The target is a lysozyme inhibitor LprI family protein from Pseudomonas viridiflava, and the binder is a 73-residue minibinder.

Target sequence: RLYVNEISNPDIITCTQASYAKLDKVLNAQYNSLLSELDSPSKSELLSTHKAWVTLKEEYCDDLKHSGAESPVEIISCKTQFTSFRLSEIIYLHTGVVGDGFYKA

Starting binder sequence: MPTEEEKEAAARELEEALEEAKEELKKGGVAEAFRILIRAFHQVMSDGKASREYRIKVSGELIELMRDALRAR

Backbone model:
């Protein structure tokens, strides 16, 4: 018996949600670290652009319901992918260094 | 800070990357489309020796381009 392969649909949703929440927490930590180092003009710009990114992620991923996506897993995975890309961008905005994993397919 | 000519060239390169990203979106490759746009953004900023301030300013323009591309598909 391979109980790991028998994870039910609710268990998959729970794991997906946990993965998203963990990555979101990491993103918020990196974002706040960068924000704390910025002078007022750049701080205001980052606040605005990060809000815009959040809106884009939420709108696009939630819209998958209208494209036939009926599983919460697909929507949460979409948001996780957006969040992963944004984390890499926040690190790049902060340091000027692009992480190797950002470009991998 | 980049010159006006460098900003214009950067804008042109980002628009070209947007067209490539739109082709990927037709295939349902959202992740690949983002990689194309962000790779172009990094190249443009590195070539111009952009400051942190400039990187932050232009990143908002990138987000608007991505939004336009997603709405157009």
């Amino acid at each position: 018996r391979l109980y790991v392969n028998e994870i039910s649909n609710p268990d998959i949703i729970t794991c997906t949600q946990a993965s998203y929440a963990k990555l979101d927490k990491v993103l918020n930590a990196q974002y706040n670290s960068l924000l704390s180092e910025l002078d007022s003009p750049s701080k205001s710009e980052l606040l605005s652009t990060h809000k815009a990114w959040v809106t884009l992620k939420e709108e696009y991923c939630d819209d998958l319901k209208h494209s036939g996506a009926e599983s919460p897993v697909e929507i949460i995975s979409c948001k996780t992918q957006f969040t992963s890309f944004r984390l890499s961008e926040i690190i790049y905005l902060h340091t000027g260094v692009v992480g190797d994993g950002f470009y991998k397919a | 800070m980049p010159t006006e000519e460098e900003k214009e060239a950067a804008a042109r390169e980002l628009e070209e990357a947007l067209e490539e990203a739109k082709e990927e979106l037709k295939k349902g490759g959202v992740a690949e489309a983002f990689r194309i746009l962000i790779r172009a953004f990094h190249q443009v900023m590195s070539d111009g020796k952009a400051s942190r301030e400039y990187r932050i300013k232009v990143s908002g323009e990138l987000i608007e381009l991505m939004r336009d591309a997603l709405r157009a598909r």

Every structure here was modelled, and whether each change helped or hurt binding is a computed prediction that no experiment has checked.

## Candidate 1: Phe41Trp

The first mutation swapped one aromatic residue for a larger one. Phe41 sits on the binder's second helix, where it packed against the target's Glu89, Tyr92 and Leu93. The starting design served as the reference.

Outcome for Phe41Trp: a binder predicted to be looser than the reference, which stayed in place. Trp41 kept its contact with Glu89 but lost those with Tyr92 and Leu93. Nearby, binder residues Phe34, Ile38 and Arg39 each lost a contact as well, while new ones formed near the end of helix 3. The likely reason is size: the bulkier ring seems not to fit the space that phenylalanine filled.

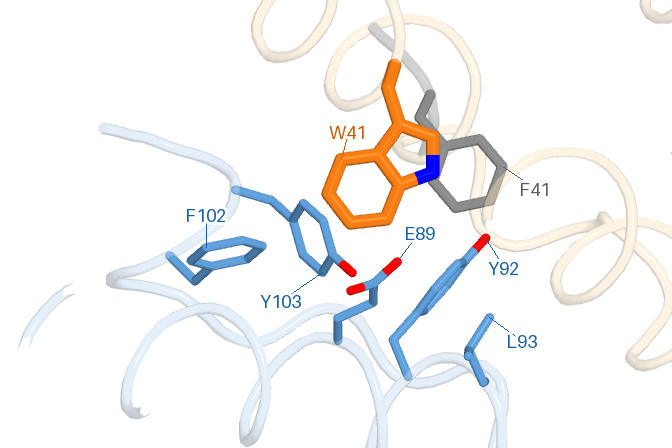
Close-up of Phe41Trp, with the old side chain in gray, the new one in orange and target residues Glu89, Tyr92, Leu93, Phe102 and Tyr103 in blue. Each close-up shows one of several predicted models, with close polar atoms joined by dashes; the text counts only contacts that most of the models share.

## Candidate 2: Ala31Asp

Ala31 lies near the start of helix 2, where its small side chain packed on the target's Phe85. The mutation put a negatively charged aspartate there.

Binding to the target under Ala31Asp was predicted to be preserved, so the reference did not change. Asp31 made no lasting contact of its own. Ile38, Phe41 and His42 of the binder all lost contacts with the target's Glu89, while binder Ser59 gained a hydrogen bond to that same residue. The alanine's small contact was probably worth little, which would explain why losing it cost so little.

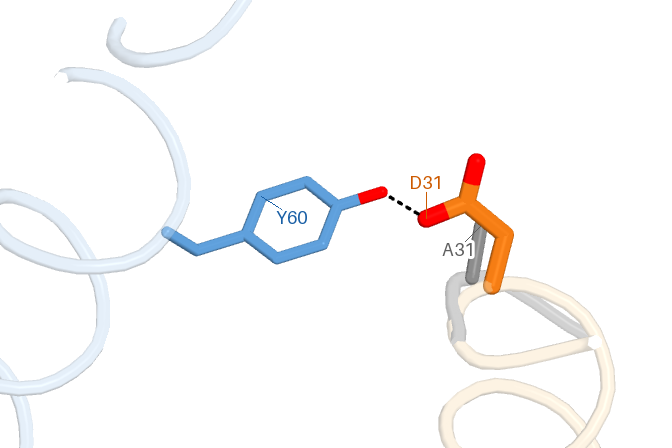
Close-up of Ala31Asp, with the old binder laid onto the new pose and target residue Tyr60 shown.

## Candidate 3: Arg52Ala

Arg52, on helix 3, had several roles at once. It formed a salt bridge with the target's Glu37, hydrogen-bonded to the backbone of His94, and packed on Leu38, Leu93 and His94. Alanine keeps none of the charge and little of the length.

The Arg52Ala variant was predicted to bind far less strongly, and the reference stood. The model gave no trustworthy placement for this complex, so new contacts cannot be read from it. The loss fits the chemistry, since alanine can neither pair with Glu37 nor make the side-chain hydrogen bond to His94.

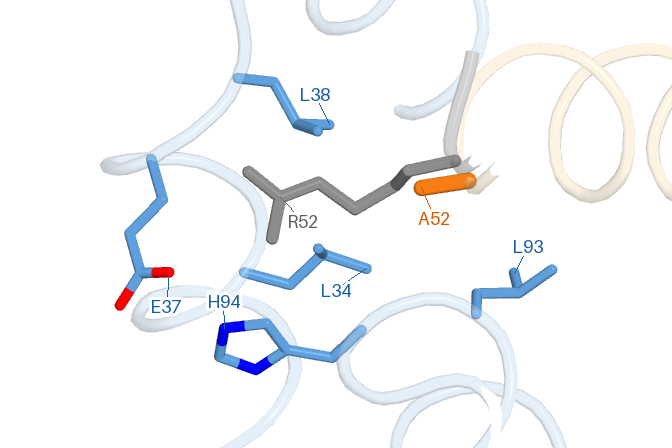
Close-up of Arg52Ala, with target residues Leu34, Glu37, Leu38, Leu93 and His94.

## Candidate 4: Ala31Arg

This candidate returned to position 31, where the reference still had the alanine resting on Phe85. This time the replacement was long and positively charged.

Status of Ala31Arg: predicted affinity retained from the reference, which was kept. Arg31 reached the target's Gln81, packing on it and forming a hydrogen bond. Ser59 again gained a hydrogen bond to Glu89, while Ile38 and Phe41 lost contacts there and Phe41 also let go of Leu93. The new polar contact may simply have offset those losses. With aspartate and arginine both predicted to be neutral, the position looks tolerant of either charge.

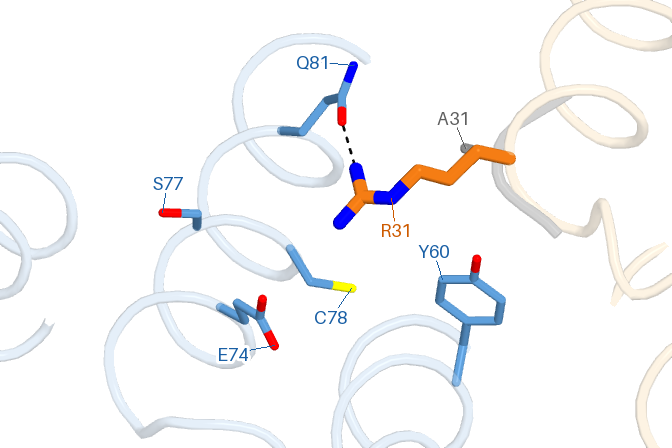
Close-up of Ala31Arg, with the old binder laid onto the new pose and target residues Tyr60, Glu74, Ser77, Cys78 and Gln81.

## Candidate 5: Arg73Ser

Arg73 is the binder's last residue, in a loop after helix 3. It packed on the target's Tyr60 and hydrogen-bonded to it. The mutation replaced this long, charged side chain with a short polar one.

The Arg73Ser variant was built from the reference and, toward the target, was predicted to be the stronger binder. It became the new reference. Ser73 gave up Tyr60 and formed a hydrogen bond to His66 instead, and the neighboring Leu70 gained packing on His66. Ile63 lost a contact with Thr49. A compact polar residue may let the chain end settle more closely against His66.

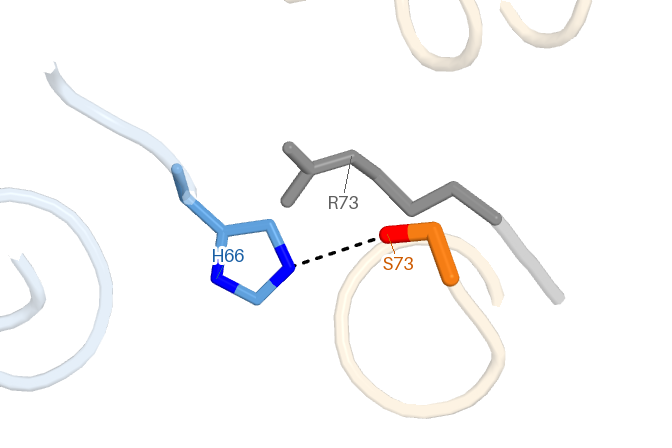
Close-up of Arg73Ser, with the old binder laid onto the new pose and target residue His66.

## Candidate 6: Glu64Tyr

Glu64 sits on helix 3 at the edge of the interface, where it made only marginal contact with the target's Ala52. Tyrosine brought an aromatic ring and a hydroxyl group in place of the negative charge.

The Glu64Tyr change was predicted to be neutral for binding, and the reference was retained. Tyr64 did find partners, packing on Thr49 and Ala52 and hydrogen-bonding to Ser48. Meanwhile, binder Arg67 lost its packing on Leu56. That loss may have cancelled the gain, a reminder that more contacts at one position need not mean a better binder.

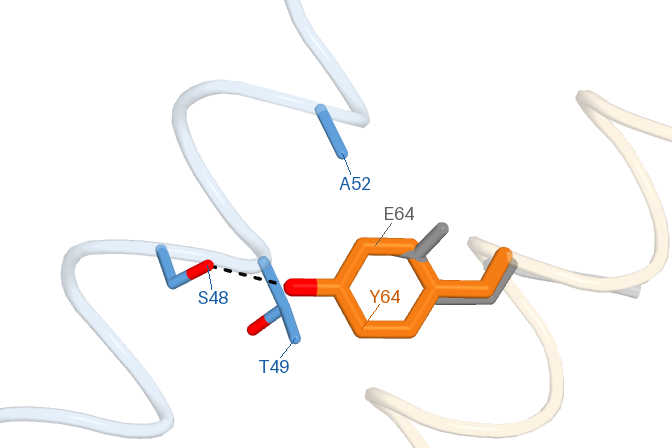
Close-up of Glu64Tyr, with target residues Ser48, Thr49 and Ala52.

## Candidate 7: Ile56Tyr

Ile56, also on helix 3, packed on the target's Leu38, Glu45, Leu46 and Leu93, a largely greasy set of neighbors. The mutation exchanged its branched aliphatic side chain for a larger aromatic one with a polar tip.

For Ile56Tyr, the prediction was a much looser binder than the reference, which was left unchanged. The model could not place the complex reliably, so there are no new contacts to describe. Tyrosine is probably too big, and its hydroxyl too polar, for a spot that isoleucine filled among leucines.

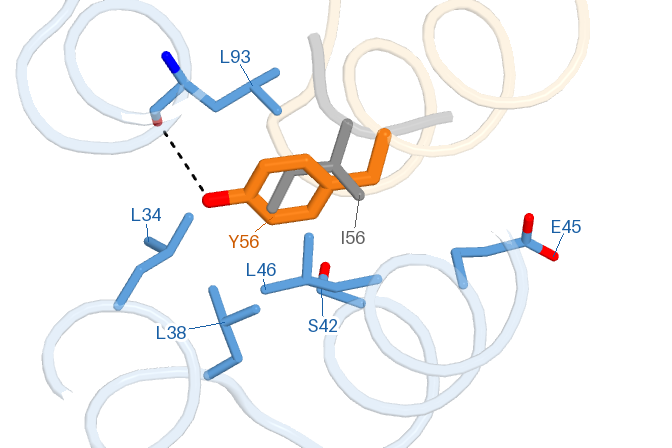
Close-up of Ile56Tyr, with target residues Leu34, Leu38, Ser42, Glu45, Leu46 and Leu93.

## Candidate 8: Arg71His

Near the end of helix 3, Arg71 formed a salt bridge with the target's Glu59. Histidine is shorter and usually carries little positive charge at neutral pH.

Binding to the target under Arg71His was predicted to be impaired, and the mutation was dropped. His71 made only a faint contact with Glu59. The contacts that Leu70 and Ser73 had made with His66 also disappeared. Losing a dependable positive charge opposite Glu59 is the most likely cause.

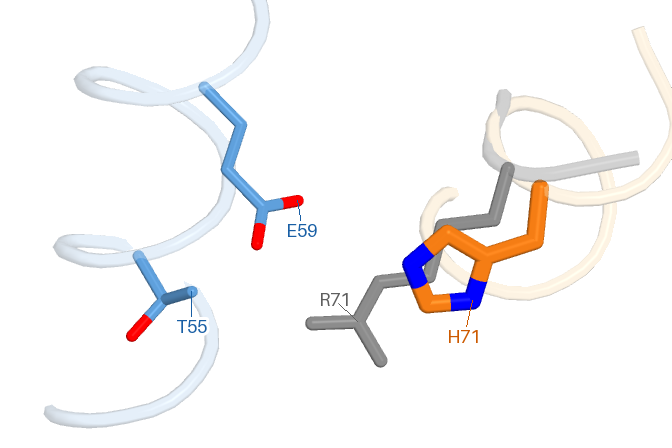
Close-up of Arg71His, with target residues Thr55 and Glu59.

## Candidate 9: Arg52Tyr

Position 52 came up again. In the reference, Arg52 still held its salt bridge with Glu37 and its hydrogen bond to the backbone of His94, and it packed on Leu38 and His94. Tyrosine offers bulk and a hydroxyl group but no positive charge.

The Arg52Tyr variant was predicted to bind far less strongly, leaving the reference as it was. Once more the model offered no dependable placement. Small alanine and large tyrosine both failed in the predictions, and what both lack is arginine's charge, so the pairing with Glu37 is probably important here.

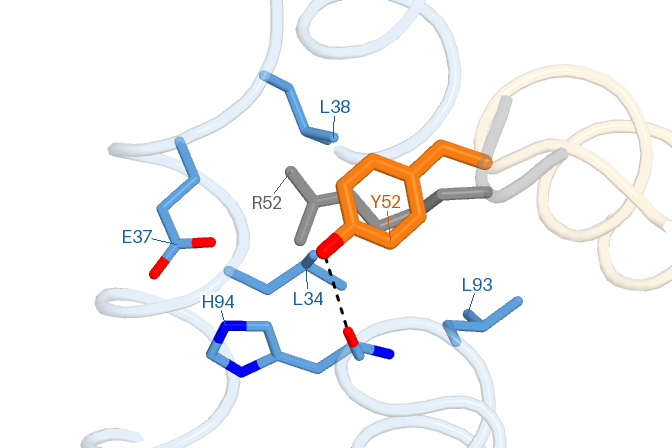
Close-up of Arg52Tyr, with target residues Leu34, Glu37, Leu38, Leu93 and His94.

## Candidate 10: Arg39Tyr

Arg39, on helix 2, only grazed the target's Tyr103 in the reference. The mutation set an aromatic ring opposite that aromatic residue.

Status of Arg39Tyr: predicted affinity diminished versus the reference, which remained. Yet Tyr39 packed properly on Tyr103, and Glu64 and Met66 on helix 3 gained contacts with Thr49 and Leu56. Arg67 moved its packing from Leu56 to Ala52. The contacts do not explain the poorer result, beyond the hint that Arg67's shift may have cost something.

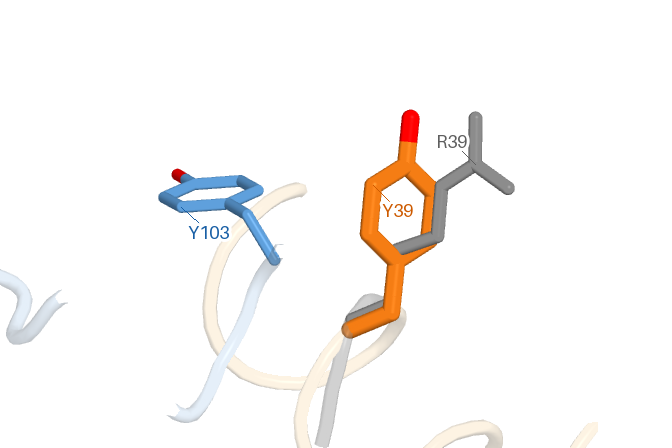
Close-up of Arg39Tyr, with target residue Tyr103.

## Candidate 11: Ser59Thr

Ser59 faces the target from helix 3, where it packed on Leu93. Threonine keeps the hydroxyl and adds one methyl group.

The Ser59Thr variant was built from the reference and, toward the target, was predicted to be the weaker binder. It was not carried forward. Thr59 hardly met Leu93. On helix 2, Val30 and Phe34 lost packing on Phe82, and Arg35 lost packing on Phe85, while Met66, Arg67 and Leu70 gained contacts on helix 3. Even one extra methyl may be too much in this close-fitting spot.

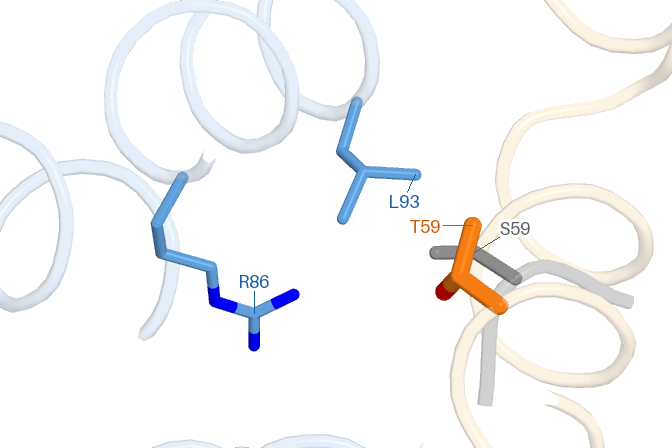
Close-up of Ser59Thr, with target residues Arg86 and Leu93.

## Candidate 12: Leu70Val

Leu70, near the end of helix 3, packed on the target's Leu56, Tyr60 and His66. Valine is also greasy, but shorter.

The Leu70Val change was predicted to help binding, and it joined Arg73Ser in the reference. Val70 kept all three packing partners, and its backbone gained a hydrogen bond to His66. Glu64 and Arg67 also picked up contacts with Thr49 and Thr55. The smaller side chain may allow a closer approach to His66 without giving up the greasy contact.

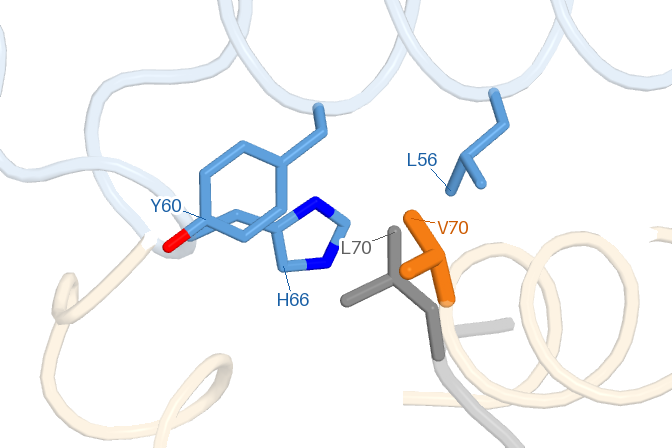
Close-up of Leu70Val, with target residues Leu56, Tyr60 and His66.

## Candidate 13: Arg67Ser

Arg67 lay along helix 3 with its long side chain packed on the target's Thr55 and Leu56. Serine is much shorter and carries no charge.

For Arg67Ser, the prediction was a much looser binder than the reference, which was kept. Ser67 scarcely reached Leu56. Contacts elsewhere went too: Leu25's backbone hydrogen bond to Tyr60, Phe41's packing on Leu93, and Glu64's on Thr49. Serine is probably too short to cover the surface that arginine covered.

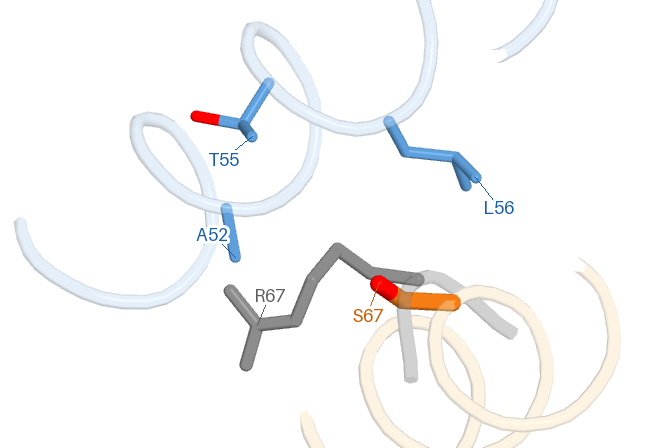
Close-up of Arg67Ser, with target residues Ala52, Thr55 and Leu56.

## Candidate 14: Gly48Leu

Gly48, toward the end of helix 2, had no lasting contact with the target. The mutation gave this bare position a sizeable greasy side chain.

Binding to the target under Gly48Leu was predicted to be improved, and the mutation was carried into the reference. Leu48 did not touch the target either, and the only listed change was the loss of Glu64's packing on Thr49. The contacts therefore do not explain the gain. Leucine favors helices more than glycine does, so a steadier binder is one possibility.

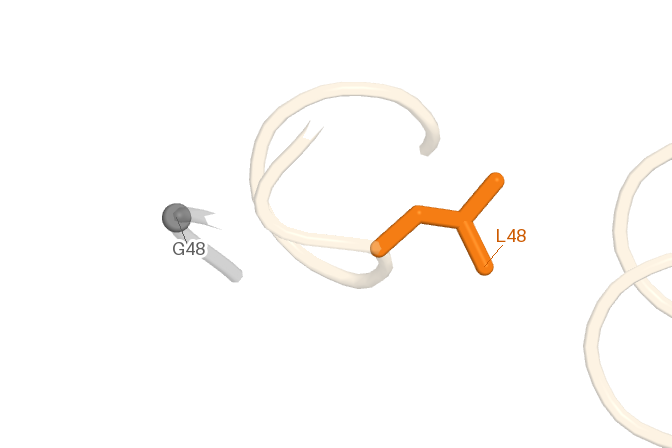
Close-up of Gly48Leu, with the old binder laid onto the new pose and no target residue near enough to be drawn.

## Candidate 15: Lys26Glu

Lys26, at the end of helix 1, came only loosely near the target's His66. The mutation reversed its charge from positive to negative.

The Lys26Glu variant was predicted to bind as strongly as the reference, which was not replaced. Glu26 had the same marginal contact with His66, and no other contact changed. The side chain is probably too peripheral for its charge to matter much.

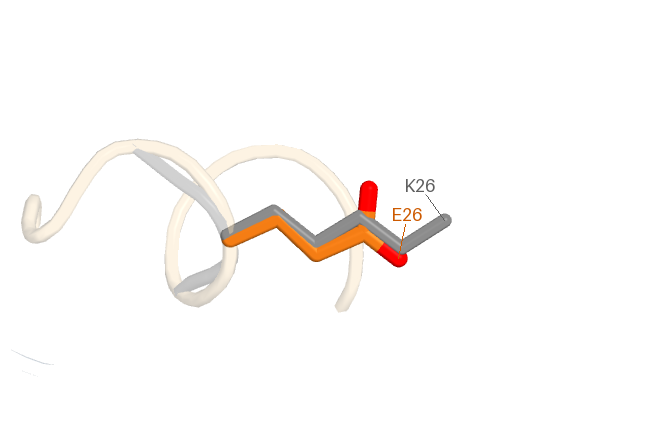
Close-up of Lys26Glu, with no target residue near enough to be drawn.

## Candidate 16: Arg55Val

Arg55, on helix 3, packed on Tyr92 and Leu93, and its side chain hydrogen-bonded to the backbone of both. Valine can supply greasy contact but no side-chain hydrogen bonds.

Status of Arg55Val: predicted affinity sharply diminished versus the reference, which stayed. Val55 still packed on Tyr92 and Leu93, but the hydrogen bonds were gone and the binder shifted on the target. Leu25 lost its backbone hydrogen bond to Tyr60, and Val30 lost contact with Gln81 and Phe82. Since the packing survived, the missing hydrogen bonds are the likelier cause.

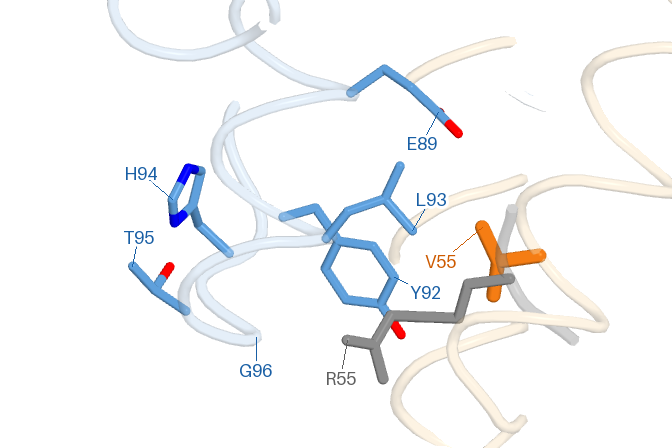
Close-up of Arg55Val, with target residues Glu89, Tyr92, Leu93, His94, Thr95 and Gly96.

## Candidate 17: Ile38Phe

Ile38, on helix 2, packed between the target's Phe85 and Phe102. The mutation introduced a larger, aromatic side chain among those rings.

The Ile38Phe variant was built from the reference and, toward the target, was predicted to be neither stronger nor weaker, so isoleucine stayed. Phe38 kept both contacts and added Glu89, while Glu64 regained Thr49. Both side chains are greasy, and this site seems able to house either.

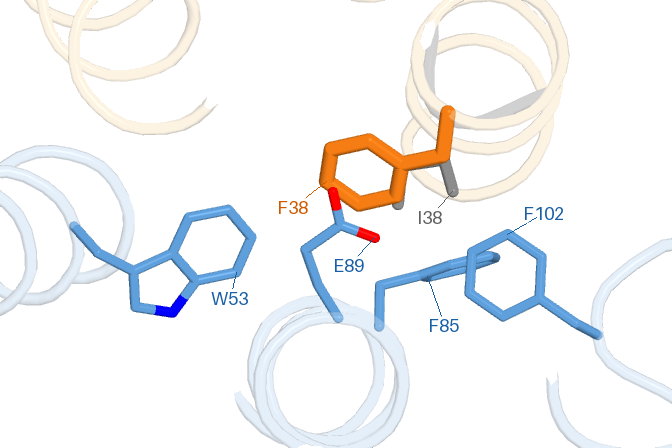
Close-up of Ile38Phe, with target residues Trp53, Phe85, Glu89 and Phe102.

## What this target wants from a binder

The best design overall was the reference after Gly48Leu, which combined Arg73Ser, Leu70Val and Gly48Leu. It was predicted to bind far better than the starting design.

Final binder sequence: MPTEEEKEAAARELEEALEEAKEELKKGGVAEAFRILIRAFHQVMSDLKASREYRIKVSGELIELMRDAVRAS

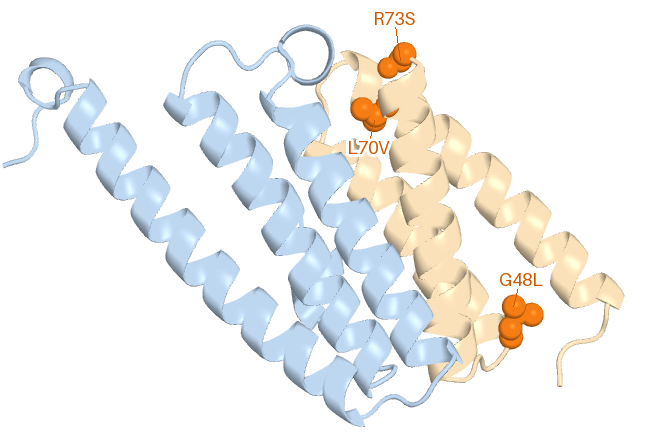
The whole final complex, with the target in pale blue, the binder in pale orange and the side chains that differ from the start shown as orange spheres.

The predictions favor a third helix that carries arginines at set points. Position 52 needs a positive charge to meet Glu37, and neither alanine nor tyrosine could stand in. Position 55 needs side-chain hydrogen bonds to the backbone of Tyr92 and Leu93, because valine's packing alone was not enough. Position 67 wants length to cover Thr55 and Leu56, and position 71 wants a firm positive charge facing Glu59. Only one replacement was tried at each of these last three, so other side chains might still serve.

Between the arginines, fit matters. Position 56 favors isoleucine among the target's leucines over a bulky, polar-tipped tyrosine, and position 59 favors serine over the slightly larger threonine. Near His66, a compact greasy valine at 70 and a small polar serine at 73 were the better choices.

On helix 2, phenylalanine at 41 was preferred to tryptophan, while position 38 accepted either isoleucine or phenylalanine. Arginine at 39 was preferred to tyrosine, for reasons the contacts leave unclear. Positions 26, 31 and 64 tolerated the changes tried, so they offer freedom more than gain. Leucine at 48 suggests that residues away from the target can matter too.

What to avoid, then, is trimming or neutralizing the helix 3 arginines, crowding its close-fitting positions, and judging a mutation only by the contacts it adds.